How can a small protein cover a surface where greasy side chains lie close to charged ones and a strand offers backbone hydrogen bonds? That is the problem this site on a DUF397 domain-containing protein from Actinomycetes poses for an 88-residue minibinder. Every complex described here is a computed model, and every outcome is a prediction drawn from such models.

Target sequence: MPETKPADLDLTHAEWRKSRRSGSGGNCVEVAAVSGFVAVRDSKNPDGPKLVFSAREWAAFTAGVKAGEFDLA

Starting binder sequence: SHLIVLHGVNSAAARLVYAIAIALEALGDEEAPRLKREVRREAAKLASKSRKEQERIAERVREKTRGYLRRKFGRPGEFARFLVRVLQ

Folding the sequences together gives this model.
């Protein structure tokens, strides 16, 4: 059976959740879990580009963020 | 449909590009619109590239965003704490 590829992901019925407020002016990302993927968008541009992760890679990424992986010098 | 595919990428270089891309999305359109477009374009390339190419992409993104990110997140740990908030 063919797998759903990330580029073919259908977000029409996605349930978008707003992240915690991350800055002044109400700017946030919204996140949706669909078909084993996680999509991320700018909350002010819902029709704009989306970043798409597999759920597994999203979990690894968020774990790395919480562990301090991306501390910029 | 404008999907920037990040699936299938598991290098430290690629994850840095993702972190920067997500941070720019969270800061919004008016902060750095050209930079957001450039980083989105670079991030979209990662899934089809070798690890060496991913490292080259990450270095380019870091260089292009260095000044902006230092202005927004100039104190130690500030970028990482911002990402934690965004991802919760």
């Amino acid at each position: 059976m063919p797998e759903t590829k990330p580029a073919d992901l259908d977000l029409t019925h996605a349930e978008w959740r707003k992240s915690r407020r991350s800055g002044s002016g109400g700017n946030c990302v919204e996140v949706a879990a669909v078909s084993g993927f996680v999509a991320v968008r700018d909350s002010k541009n819902p029709d704009g580009p989306k970043l798409v992760f597999s759920a597994r890679e999203w979990a690894a990424f968020t774990a790395g963020v919480k562990a301090g992986e991306f501390d910029l010098a | 449909s404008h999907l920037i595919v990040l699936h299938g990428v598991n290098s430290a270089a690629a994850r840095l590009v993702y972190a920067i891309a997500i941070a720019l999305e969270a800061l919004g359109d008016e902060e750095a619109p050209r930079l957001k477009r450039e980083v989105r374009r670079e991030a979209a390339k990662l899934a089809s590239k070798s690890r060496k190419e991913q490292e080259r992409i990450a270095e380019r993104v870091r260089e292009k965003t260095r000044g902006y990110l230092r202005r927004k997140f100039g104190r130690p740990g500030e970028f990482a704490r911002f990402l934690v908030r965004v991802l919760q």

At the start, the binder's first strand pairs with the target strand at Lys50 and Val52, while its first and fourth helices meet target residues including Trp58, Phe61 and Phe70. Each trial mutates the current lead, the best binder so far, and is compared with it.

Trial 1: What does Leu6Tyr do in the loop after the binder's strand?

Prediction: Stability is essentially unchanged, and the starting design remains the current lead. Like leucine, tyrosine rests against target Leu51 and Phe53 and shares a backbone hydrogen bond with Val52, so the ring finds no new partner.

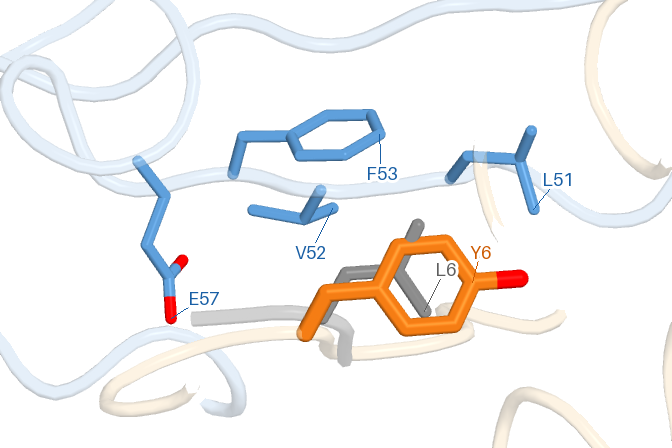
Leu6Tyr beside target Leu51, Val52 and Phe53, with the old side chain gray, the new one orange and target residues blue. These views use one predicted model apiece and draw its polar contacts as dashes; the text counts only contacts that most of the models share.

Trial 2: How does Ile22Glu fare in the first helix?

Prediction: It is expected to destabilize the complex severely, so isoleucine stays. Isoleucine nestles against target Phe53, Trp58 and Phe61, whereas the variant has no reliable modeled placement. Burying a carboxylate among aromatic rings probably costs too much hydration.

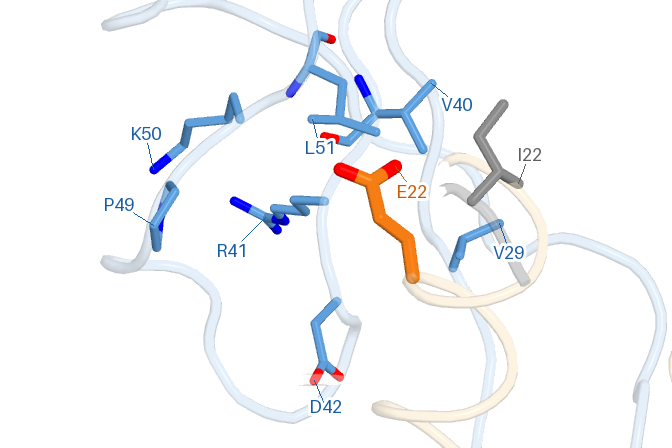
Ile22Glu, overlaid on the earlier pose, near target Val40, Asp42 and Leu51.

Trial 3: What about Ala21Leu, one position earlier?

Prediction: The complex is about as stable as before, and the mutation is dropped. Alanine only grazes target Leu51 and leucine makes fuller contact, but binder Leu3 loses target Leu9. Extra local packing need not improve the whole interface.

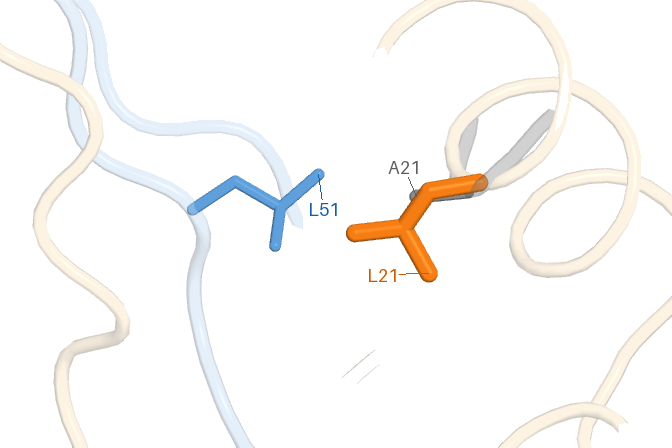
Ala21Leu next to target Leu51.

Trial 4: What follows from Tyr18Pro in the same helix?

Prediction: This mutation is predicted to stabilize the complex and enters the current lead. Both residues touch target Phe53 and Phe61, so the contacts alone do not explain the gain. A compact side chain may fit better here, even though proline often strains a helix.

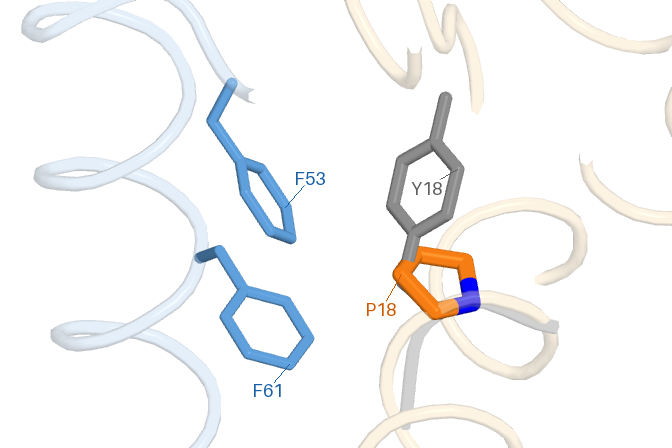
Tyr18Pro with target Phe53 and Phe61.

Trial 5: What does Pro18Ala + Val84Ala do across the first and fourth helices?

Prediction: Stability holds roughly level, and neither mutation is kept. Binder Ala18 retains proline's contacts with target Phe53 and Phe61, while Ala84 only brushes target Val65, against which valine sits. This suggests that small size matters more at position 18 than proline's ring, though the mutations are not tested separately.

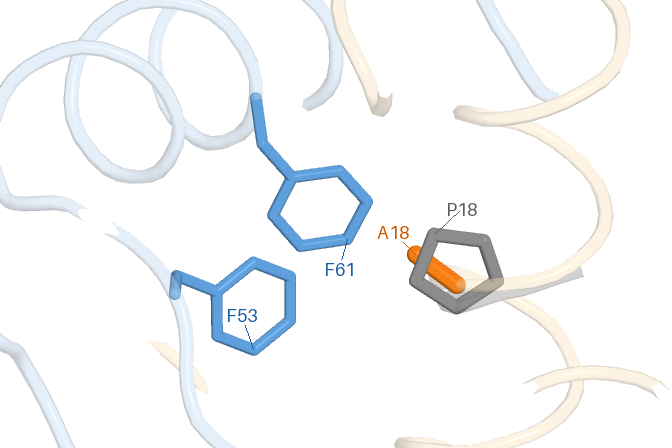
Pro18Ala with target Phe53 and Phe61.

Trial 6: How does the complex respond to Leu83Asp in the fourth helix?

Prediction: A large destabilization is expected, and leucine is retained. Leucine lies against target Val65 and Phe70; with aspartate, the binder cannot be placed with confidence. A short, charged side chain seems a poor match for this nonpolar patch.

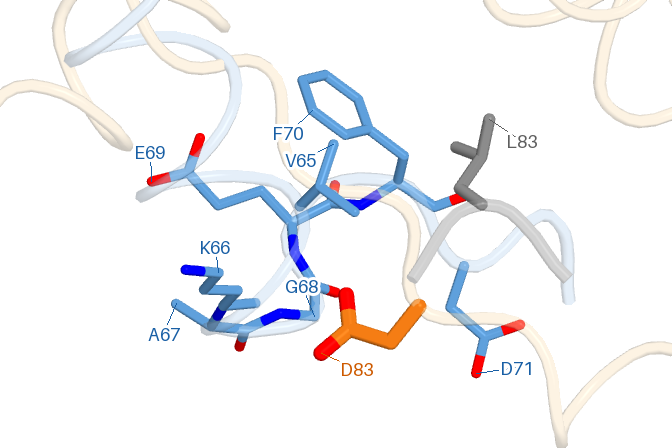
Leu83Asp, overlaid on the earlier pose, near target Val65, Glu69 and Phe70.

Trial 7: What happens with His2Glu in the binder's strand?

Prediction: It is predicted to destabilize the complex sharply and is set aside. Histidine leans on target Pro49 and pairs through its backbone with Lys50, but the variant yields no dependable arrangement. Glutamate could make the same backbone bond, so the lost ring or added charge may be responsible.

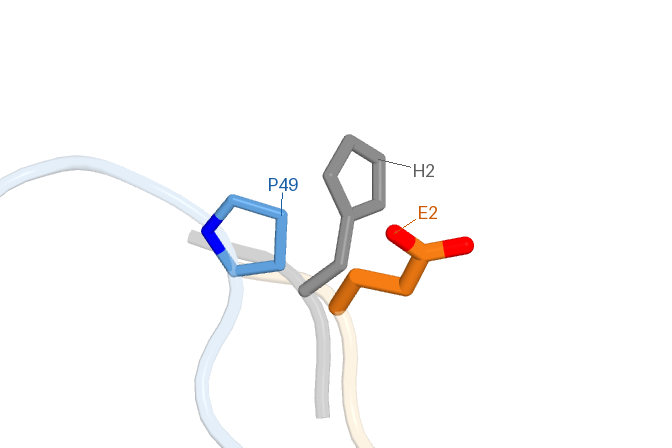
His2Glu beside target Pro49.

Trial 8: What is the effect of Phe82Tyr in the fourth helix?

Prediction: There is little change in stability, and the current lead stands. Phenylalanine touches target Arg21, whereas tyrosine has no consistent partner, and binder Ser1 also loses target Lys50. Those contacts appear to contribute little.

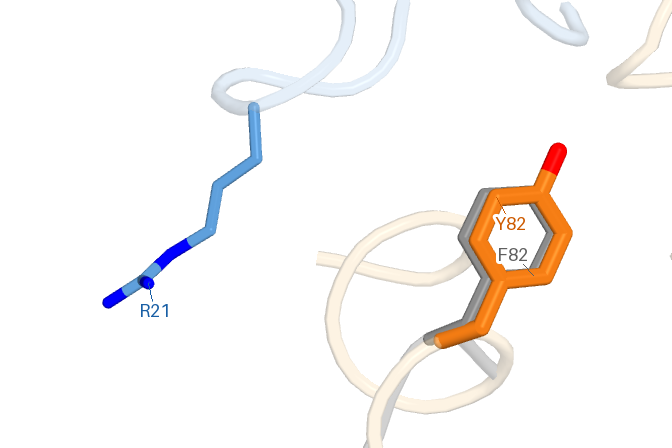
Phe82Tyr beside target Arg21.

Trial 9: How does Pro18Leu fare in the first helix?

Prediction: Leucine is expected to destabilize the complex, so proline remains. It reaches target Phe53 but loses Phe61, and binder Ile22 and Leu69 lose target Phe53 and Leu72, respectively. New contacts elsewhere with target Glu57 and Thr62 do not compensate. With leucine and tyrosine both ranking below proline, bulk here plausibly disturbs how the helix sits.

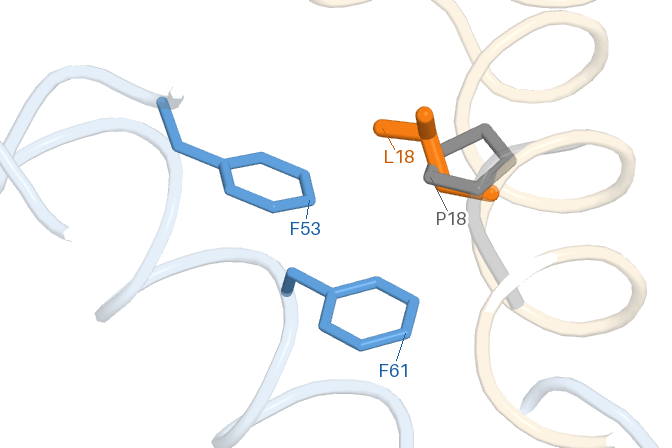
Pro18Leu with target Phe53 and Phe61.

Trial 10: What does Phe79Lys do in the fourth helix?

Prediction: It greatly destabilizes the modeled complex and is not kept. Phenylalanine covers target Phe70 and Leu72, while the lysine variant's placement is uncertain. A flexible chain with a charged tip probably cannot replace that broad hydrophobic face.

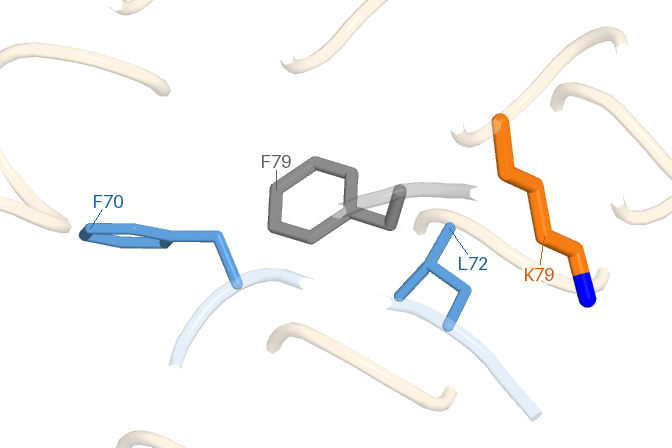
Phe79Lys with target Phe70 and Leu72.

Trial 11: What comes of Glu25Met in the first helix?

Prediction: It is predicted to stabilize the complex strongly and joins Tyr18Pro in the current lead. Glutamate puts a negative charge near target Asp42, whereas methionine settles against Val29, Arg41, Asp42 and Leu51. Binder Ile22 also gains target Val40 and Leu51, although binder Lys36 loses its salt bridge to target Asp42. The benefit likely combines relief of repulsion with better packing.

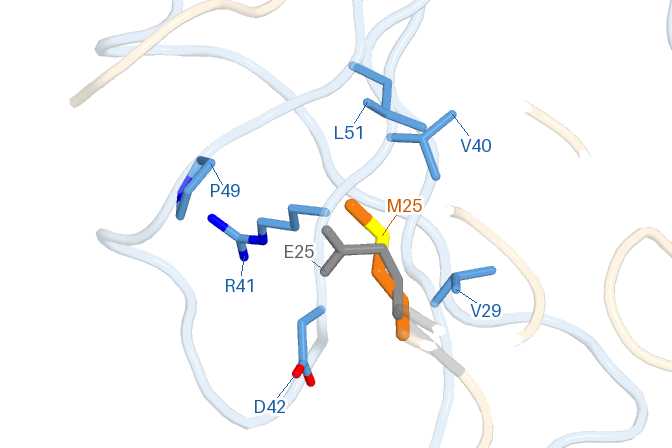
Glu25Met among target Val29, Arg41, Asp42 and Leu51.

Trial 12: What about Gln88Glu at the binder's C-terminus?

Prediction: The effect is about neutral, and glutamine stays. Its backbone hydrogen bond with target Arg20 gives way to a glancing contact, while binder His7 gains a hydrogen bond to target Glu57. Placing an acid near an arginine does not guarantee a salt bridge.

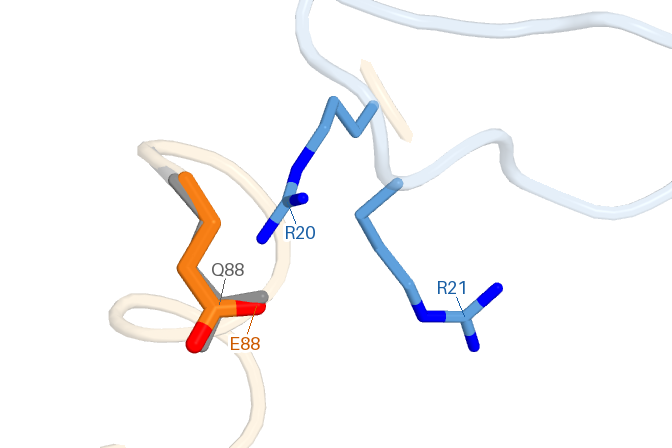
Gln88Glu near target Arg20 and Arg21.

Trial 13: How does the complex respond to Leu83Arg in the fourth helix?

Prediction: Arginine is expected to destabilize it severely, and leucine stays. Leucine's packing against target Val65 and Phe70 gives way to a model with no trustworthy binding position. Since both charges fare badly here, the likely requirement is a hydrophobic side chain.

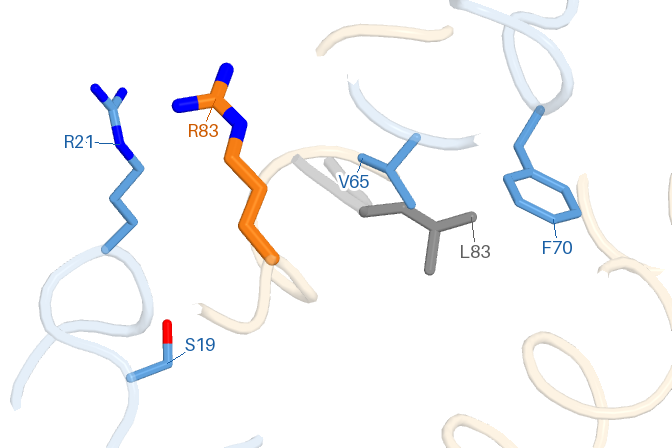
Leu83Arg with target Ser19, Arg21, Val65 and Phe70.

Trial 14: What does Val5Ile + Leu27Asn do in the strand and first helix?

Prediction: The pair is predicted to destabilize the complex greatly and is dropped. In the current lead, Val5 rests on target Pro6 and Ala7, and binder Leu27 just skims target Asn27. The variant cannot be positioned reliably. Crowding by isoleucine or a helix weakened by asparagine is conceivable, but neither mutation can be singled out.

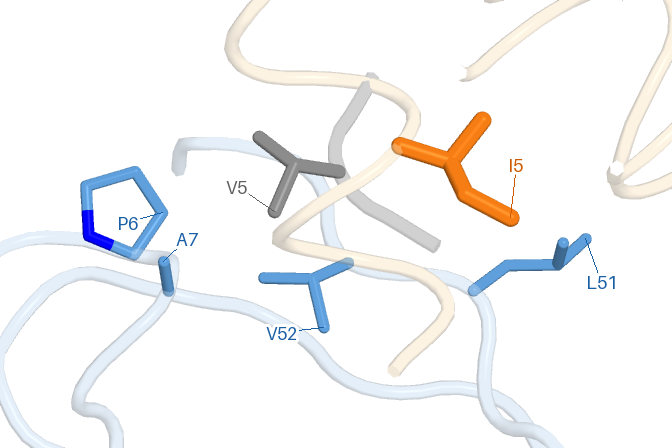
Val5Ile, overlaid on the earlier pose, near target Pro6, Ala7 and Val52.

Trial 15: What follows from Pro33Glu + Arg40Leu in the second helix?

Prediction: Together they are expected to stabilize the complex, and both enter the current lead. Binder Pro33 has no lasting target contact, whereas glutamate forms a salt bridge with target Lys44, despite lying near the like-charged Asp42. Binder Leu40 keeps arginine's contact with target Pro49 and adds Leu51. Binder Met25 also gains a backbone hydrogen bond to target Lys44 while losing Arg41. Charge pairing and nonpolar packing may both help, but their shares are unknown.

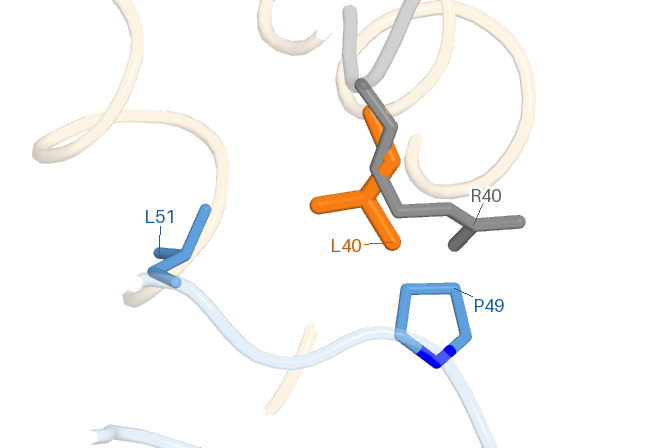
Arg40Leu with target Pro49 and Leu51.

Trial 16: How does Val5Thr + Gly8Lys fare in the strand and following loop?

Prediction: Stability is much the same, so neither is carried forward. Threonine keeps valine's contact with target Pro6 but loses Ala7. Lysine finds no steady partner, and the hydrogen bonds from binder positions 7 and 8 to target Glu57 disappear, suggesting that they are not essential.

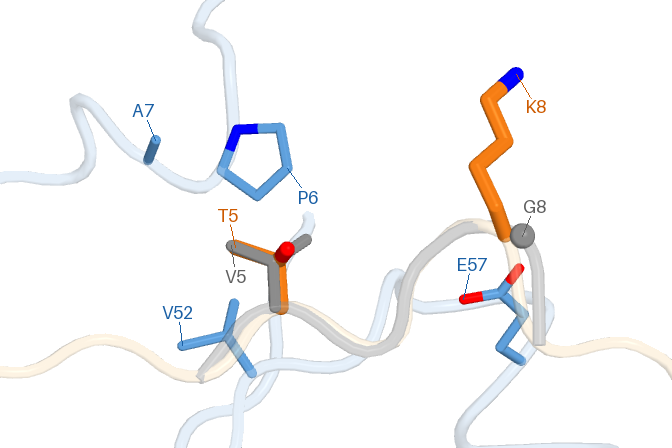
Val5Thr + Gly8Lys near target Pro6, Ala7, Val52 and Glu57.

Trial 17: What is the effect of Pro76Tyr in the loop before the fourth helix?

Prediction: It leaves stability about where it is and is not adopted. Proline hardly reaches target Asp71, while tyrosine lies against it and forms a hydrogen bond. That bond may simply replace one with water.

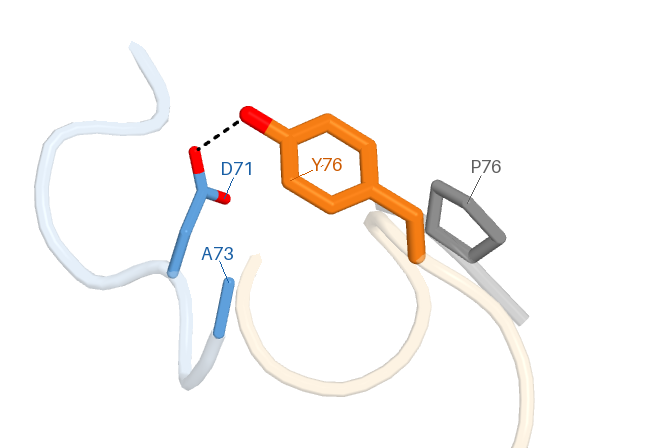
Pro76Tyr near target Asp71 and Ala73.

Which design ranks highest overall? It carries Tyr18Pro + Glu25Met + Pro33Glu + Arg40Leu. Its interface is modeled with confidence, and it is predicted to form a far more stable complex than the starting binder.

Final binder sequence: SHLIVLHGVNSAAARLVPAIAIALMALGDEEAERLKREVLREAAKLASKSRKEQERIAERVREKTRGYLRRKFGRPGEFARFLVRVLQ

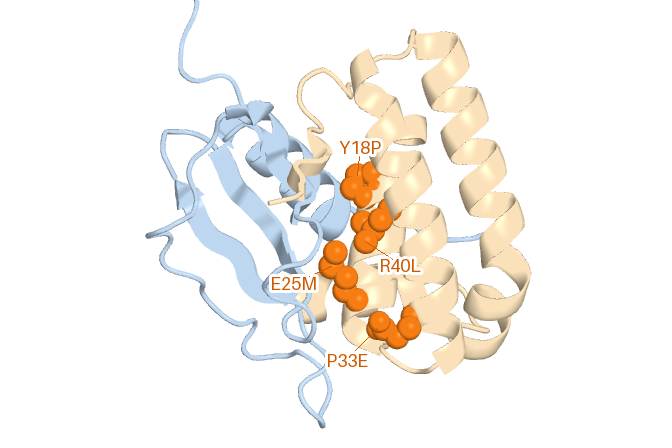
The whole final complex, with the target pale blue, the binder pale orange and side chains that differ from the start as orange spheres.

What does this target want from a binder? The predictions favor a strand paired with target Lys50 and Val52, supported by hydrophobic helix faces. Binder Ile22 covers target Val40, Leu51 and Phe61, while binder Phe79 and Leu83 cover the patch formed by target Val65, Phe70 and Leu72. Histidine is preferred to glutamate at binder position 2, beside target Pro49.

They also favor a compact residue at binder position 18, facing target Phe53 and Phe61, and an uncharged, nonpolar one such as methionine at binder position 25, beside target Asp42 and Leu51. Binder Glu33 and Leu40 are favored as a pair, supplying a salt bridge and further packing.

The models argue against charge at binder positions 22, 79 and 83, an acid at 2 or 25, bulk at 18, and the combination Val5Ile + Leu27Asn. Added contacts at binder positions 21 and 76 bring no clear predicted gain, so matching each side chain's size and polarity to its surroundings appears to matter more than simply touching more of the target.